Q: A leucine on a helix lies at the heart of this site, on a DUF2288 domain-containing protein from Pseudomonadota. The binder is a nanobody, and both chains are numbered sequentially.

Target: MTNPKEILRAKVNLETAQMQWREMQRYFASGAAIFVAPELDLVETAYQMSEDNAPLISQWMAAGQFGKVTDEQAQVWWDADAVLWAVVVSPWVLVQPAGDDN

Starting nanobody: QVQLQESGGGLVEAGGSLRLSCLGSGLASIFKSVGWFRQAPGKEREFVASIYWSSGSTNYADSVKGRFTISRDNAKNTVYLQMSSLKPEDTAVYYCAGLTFGGELVWGQGTQVTVSS

The predicted pose of the binder on its target:
Amino acid sequence: MTNPKEILRAKVNLETAQMQWREMQRYFASGAAIFVAPELDLVETAYQMSEDNAPLISQWMAAGQFGKVTDEQAQVWWDADAVLWAVVVSPWVLVQPAGDDN
Amino acid sequence: QVQLQESGGGLVEAGGSLRLSCLGSGLASIFKSVGWFRQAPGKEREFVASIYWSSGSTNYADSVKGRFTISRDNAKNTVYLQMSSLKPEDTAVYYCAGLTFGGELVWGQGTQVTVSS
Repeated sequence: MTNPKEILRAKVNLETAQMQWREMQRYFASGAAIFVAPELDLVETAYQMSEDNAPLISQWMAAGQFGKVTDEQAQVWWDADAVLWAVVVSPWVLVQPAGDDN
Repeated sequence: QVQLQESGGGLVEAGGSLRLSCLGSGLASIFKSVGWFRQAPGKEREFVASIYWSSGSTNYADSVKGRFTISRDNAKNTVYLQMSSLKPEDTAVYYCAGLTFGGELVWGQGTQVTVSS
């Protein structure tokens, strides 16, 4: 039997995909693109954001692990035609660098 | 009414292979992504793999990376899970799930996979 938390995690997992940064400019332009540091679990981060876990989100922001994508970062990803892990937590998109995980 | 139907489950020896199928009418027009979850007795249902219908982008749980492959066949409205190098801990009911463009989650009925040692 599925419970509400299982359903939410399932939706987050199904929302998560690799996407080109150039295809996410709508989110960036509206200030809705959120950086998630490589050391964080993207699915768990999206889940906690969906649960409105403000204390944990605040901890990540204070540590520089979570926050709006900067103009500088956006330009780097644009120039590189970067592919990122992305998950939509409406109205936001959370993005995390992909492919080079050591 | 949208329905997902799994098939391909069964009993297999450790090290063996199975291919699961998930059939649903209008998959590409209704679902943005489709995936597989599994649930062993007494455990929470866990993510296995997913595929974004439009892009073909795939995602896998760490426990199955390198052993399982998710794929789609647009002409047949079907998503497949090719399972290889199966282990007893892969024993579970496997569920197909689809996430609609409207944000709704649709589950199949499940198909049993049993891996014997």

How do they meet?

A: Every structure and binding effect here is inferred by computation, not observed. The binder's F37 and L99 rest against that leucine, the target's L14, while its K32 forms a salt bridge with the target's E15. This design is the first reference, the standard each candidate faces until another replaces it.

Q: What comes of S to T at position 57, G to I at 98 and G to Y at 103?

A: A large predicted loss. In the reference, CDR2's S57 hydrogen-bonds to the target's Q18 backbone, while in CDR3, G98 grazes L14 and G103's backbone bonds to K11. Bulk replacing glycine may crowd the loop, but no reliable pose emerges to show it.

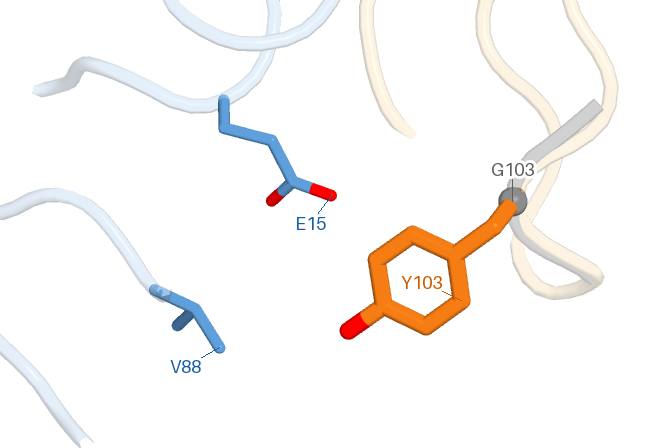
G to Y at position 103, overlaid on the earlier pose near E15 and V88, with old side chains gray, new ones orange and target residues blue. The close-ups each come from a single predicted structure, whose polar contacts are dashed; only those that persist from model to model count as bonds in the text.

Q: And S to F at position 50 in CDR2, with L to Y at 99 in CDR3?

A: The pair is predicted to weaken binding sharply. S50 skims the target's N13 and L14, and L99 packs against L14 and E15. Aromatic rings may not fit there, though the candidate's placement is uncertain.

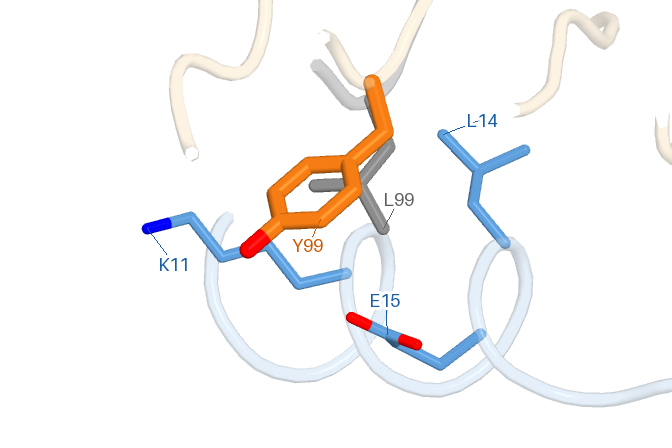
L to Y at position 99, overlaid on the earlier pose beside the target's K11, L14 and E15.

Q: What about G to D at position 103 alone?

A: Predicted binding is essentially unchanged. The backbone bond to the target's K11 survives, but the new negative charge sits near E15. The binder's Y52 loses its E15 contacts, while S33 gains packing against L14.

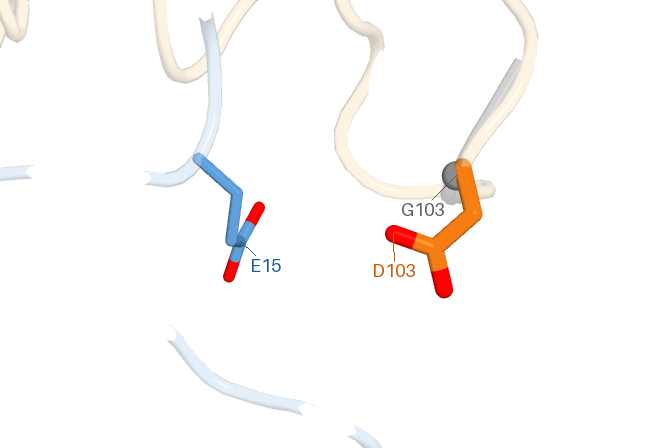
G to D at position 103, with the target's E15.

Q: In CDR2, Y to R at position 52 and N to G at 59?

A: That is a predicted loss. Y52 bonds to the target's E15 backbone and lies against E15 and A17; N59 leans on W85. Glycine has no side chain to offer W85, but without a dependable pose neither substitution can be singled out.

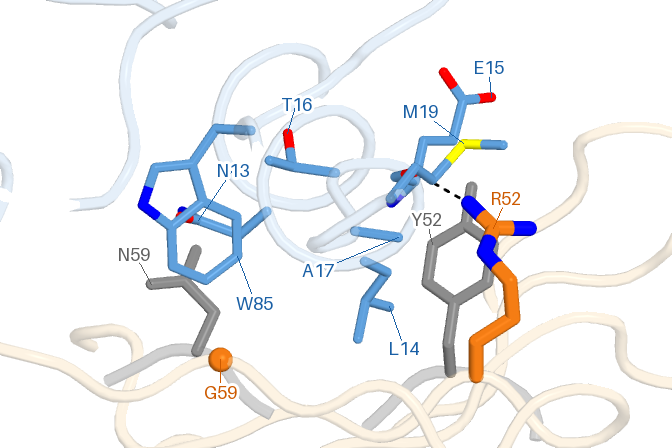
Y to R at position 52 and N to G at 59, near target residues including E15, A17 and W85.

Q: K to N at position 32 in CDR1, S to T at 50 and N to Q at 59?

A: Together they bring a steep predicted loss. Neutral asparagine cannot keep K32's salt bridge with the target's E15, a plausible cause. However, the residues facing L14 and W85 change too, and the pose is unresolved.

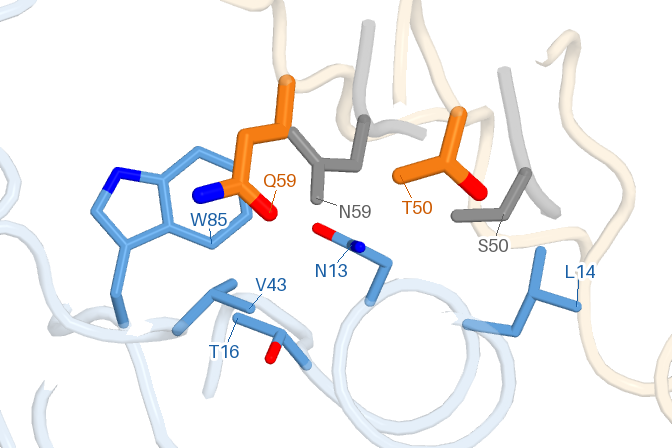
N to Q at position 59 and S to T at 50, near the target's N13, L14 and W85.

Q: How does S to Q at position 50 fare with Y to I at 52?

A: It is predicted to weaken binding. Isoleucine lacks Y52's polar tip, and glutamine needs more room than S50 beside the target's N13 and L14. Either might matter; the new contacts are uncertain.

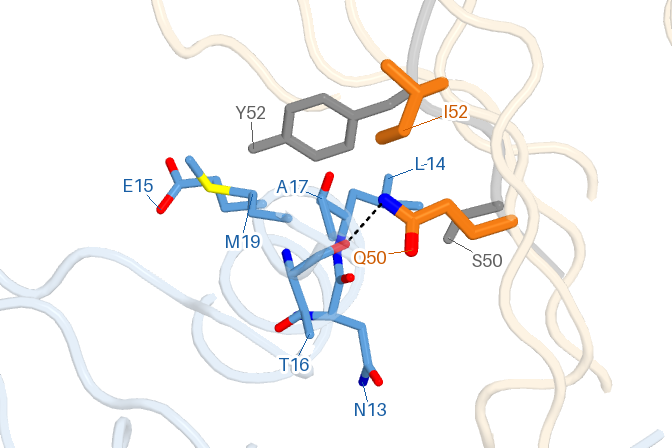
Y to I at position 52 and S to Q at 50, near the target's L14, E15 and A17.

Q: S to N at position 33, Y to M at 52 and L to M at 105?

A: The result is a predicted loss, with no trustworthy pose. CDR1's S33 and CDR2's Y52 normally bond to the target's backbone at L14 and E15, and CDR3's L105 packs against I7 and K11. Disturbing all these at once leaves the cause open.

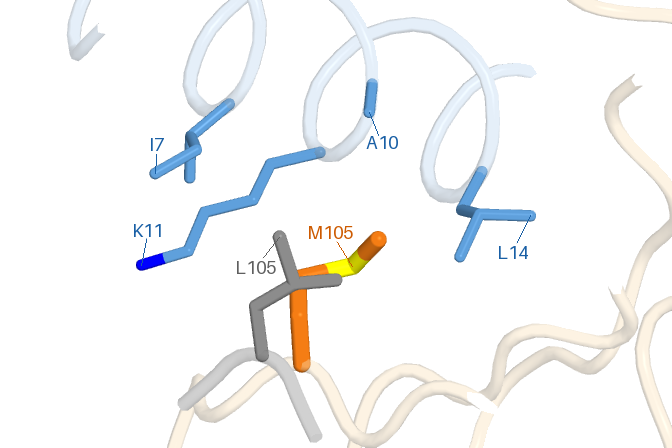
L to M at position 105, beside the target's I7, A10, K11 and L14.

Q: Y to Q at position 52 by itself?

A: This is predicted to strengthen binding, and becomes the reference. Q52 keeps tyrosine's packing against the target's A17 but bonds to the backbone of L14 instead of E15. The binder's S33 also settles against L14, and L99 against K11. A slimmer polar side chain may allow a closer fit.

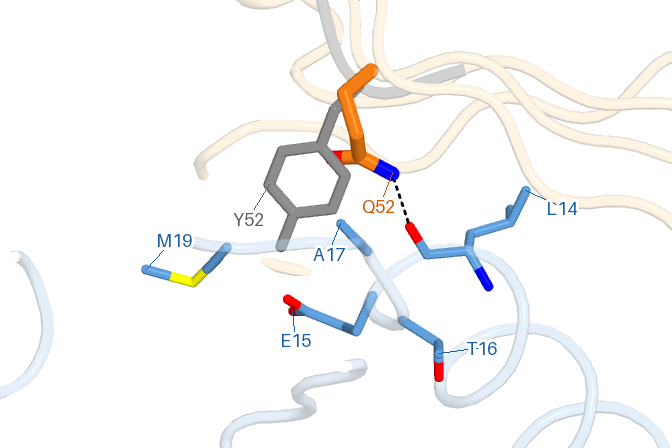
Y to Q at position 52, near the target's L14, E15 and A17.

Q: S to P at position 50, S to T at 57 and T to V at 58?

A: Binding is predicted to weaken greatly. These CDR2 residues only brush the target, at N13 and L14, A17 and Q18, and W85 respectively. Proline might distort the binder's backbone, but no firm pose supports that.

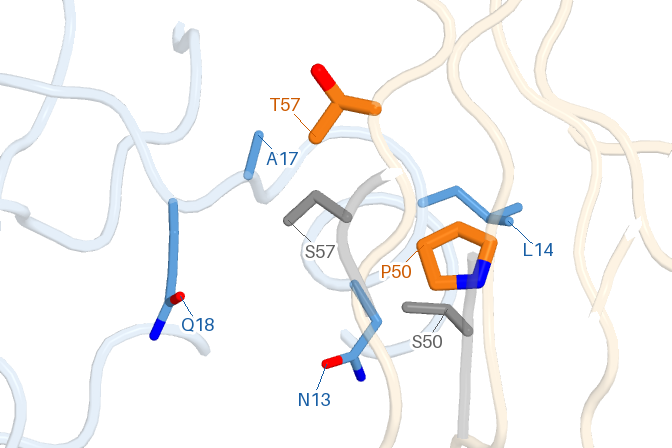
S to T at position 57 and S to P at 50, near the target's N13, L14, A17 and Q18.

Q: S to N at position 50, Q to P at 52 and A to S at 97?

A: They give a large predicted loss. Proline cannot supply Q52's side-chain bond to the target's L14 backbone. S50 and CDR3's A97 also graze L14, and with the pose in doubt, the effects cannot be separated.

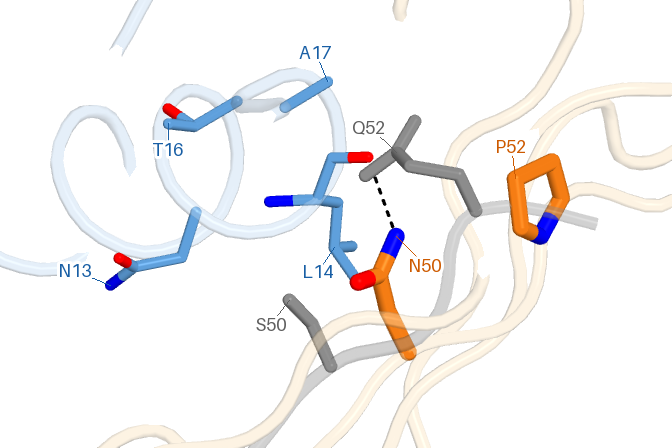
Q to P at position 52 and S to N at 50, near the target's N13, L14 and A17.

Q: S to T at position 55 and N to K at 59, both in CDR2?

A: A predicted gain, and both carry into the new reference. Where N59 packed only against the target's W85, K59 also lies along T16 and hydrogen-bonds to N13, as suits a long chain with a polar tip. Position 55 makes no lasting contact either way, so lysine is the likelier contributor, though it is not tested alone.

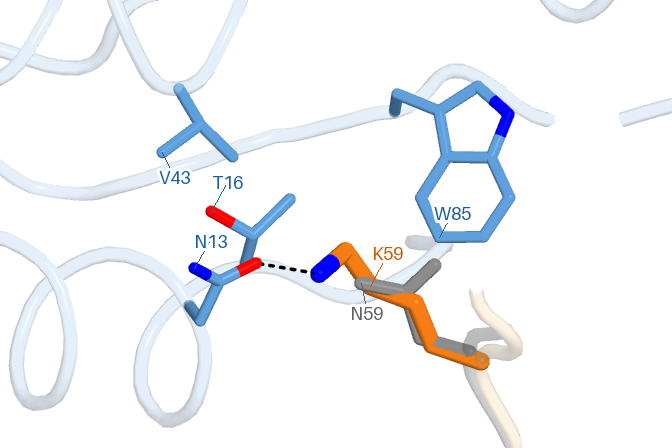
N to K at position 59, with the target's N13, T16, V43 and W85.

Q: S to A at position 33?

A: Predicted binding holds level, so the reference stays. Alanine gives up the hydrogen bond to the target's L14 backbone but keeps the packing, and the binder's E44 gains contact with E6. The hydroxyl appears dispensable.

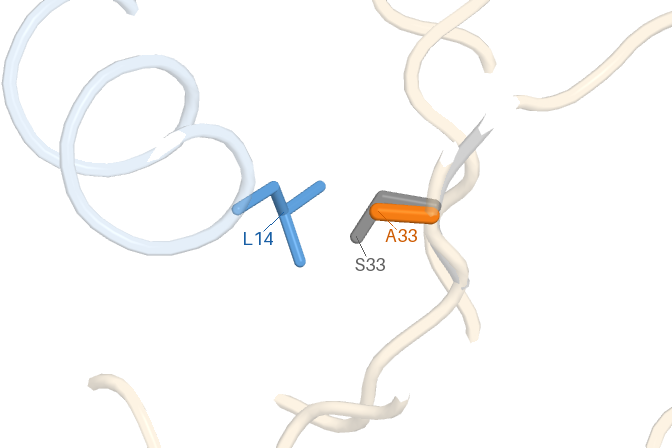
S to A at position 33, beside the target's L14.

Q: K to R at position 32 with L to P at 99?

A: The predicted loss is large. R32 preserves the salt bridge to the target's E15. P99 still meets L14 and E15 but loses K11, and packing against L14 shifts from the binder's S33 to S50. That suggests the short, rigid proline is responsible, without isolating it.

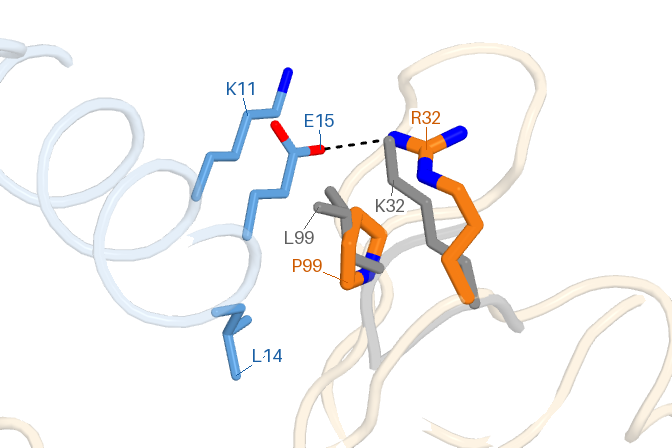
L to P at position 99 and K to R at 32, with the target's K11, L14 and E15.

Q: V to F at position 34 in CDR1, and S to D at 57?

A: These are predicted to weaken binding severely. F34, like valine, only grazes the target's L14, and D57 brushes Q18 but no longer A17. The binder's S33 loses its L14 packing, while K59 gains a bond to N13's backbone and E44 meets E6. Such modest shifts do not explain the drop.

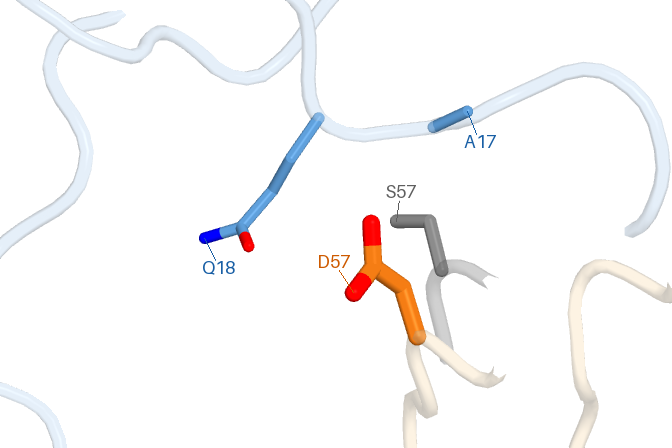
S to D at position 57, near the target's A17 and Q18.

Q: F to Y at position 101 in CDR3?

A: No appreciable change is predicted. Neither ring stays in contact with the target, so the added hydroxyl has no evident partner.

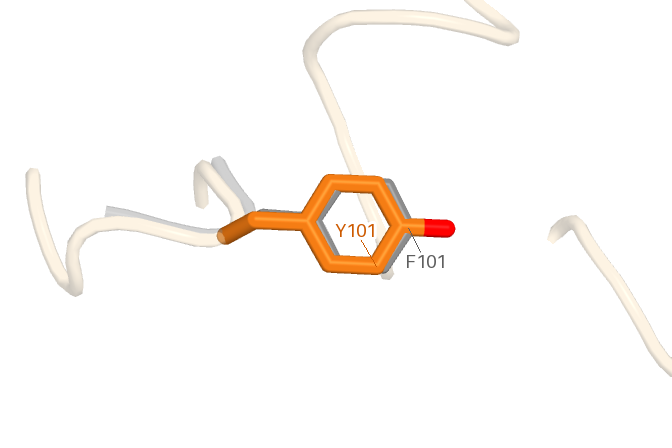
F to Y at position 101, with no target residue close enough to draw.

Q: S to A at position 33, with W to I at 53 and S to R at 54 in CDR2?

A: The combination is a predicted gain and becomes the reference. A33 again keeps the packing against the target's L14 without the hydrogen bond. Since that substitution alone was neutral, the CDR2 changes probably contribute, but neither position touches the target steadily before or after, so the contacts cannot say how.

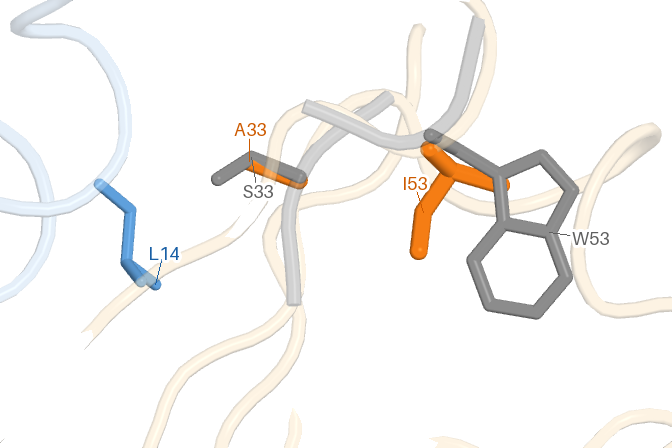
S to A at position 33 and W to I at 53, with the target's L14.

Q: Which design is best overall?

A: That last candidate, carrying A33, Q52, I53, R54, T55 and K59. It is predicted to bind far more strongly than the start, with a moderately confident interface.

Final nanobody: QVQLQESGGGLVEAGGSLRLSCLGSGLASIFKAVGWFRQAPGKEREFVASIQIRTGSTKYADSVKGRFTISRDNAKNTVYLQMSSLKPEDTAVYYCAGLTFGGELVWGQGTQVTVSS

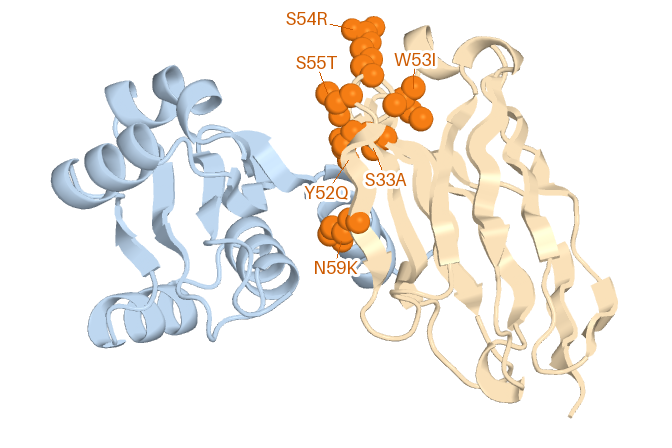
The final complex, with the target pale blue, the binder pale orange and side chains differing from the start as orange spheres.

Q: What does this target want from a binder?

A: The predictions favor a hydrophobic surface over the target's helix from I7 to L14, supplied by the binder's L99 and L105 and the framework's F37, F47 and W107, with a small residue at 33. Around it they favor polar anchors: a positive charge at 32 for the target's E15, glutamine at 52 for the L14 backbone, and lysine at 59 reaching N13 across T16 and W85. The binder's backbone at 45 and 103 adds bonds to E6 and K11.

They argue against larger residues at 50, replacing S57 or L99, and proline at the interface. Those substitutions appear only in combinations, so each caution is tentative.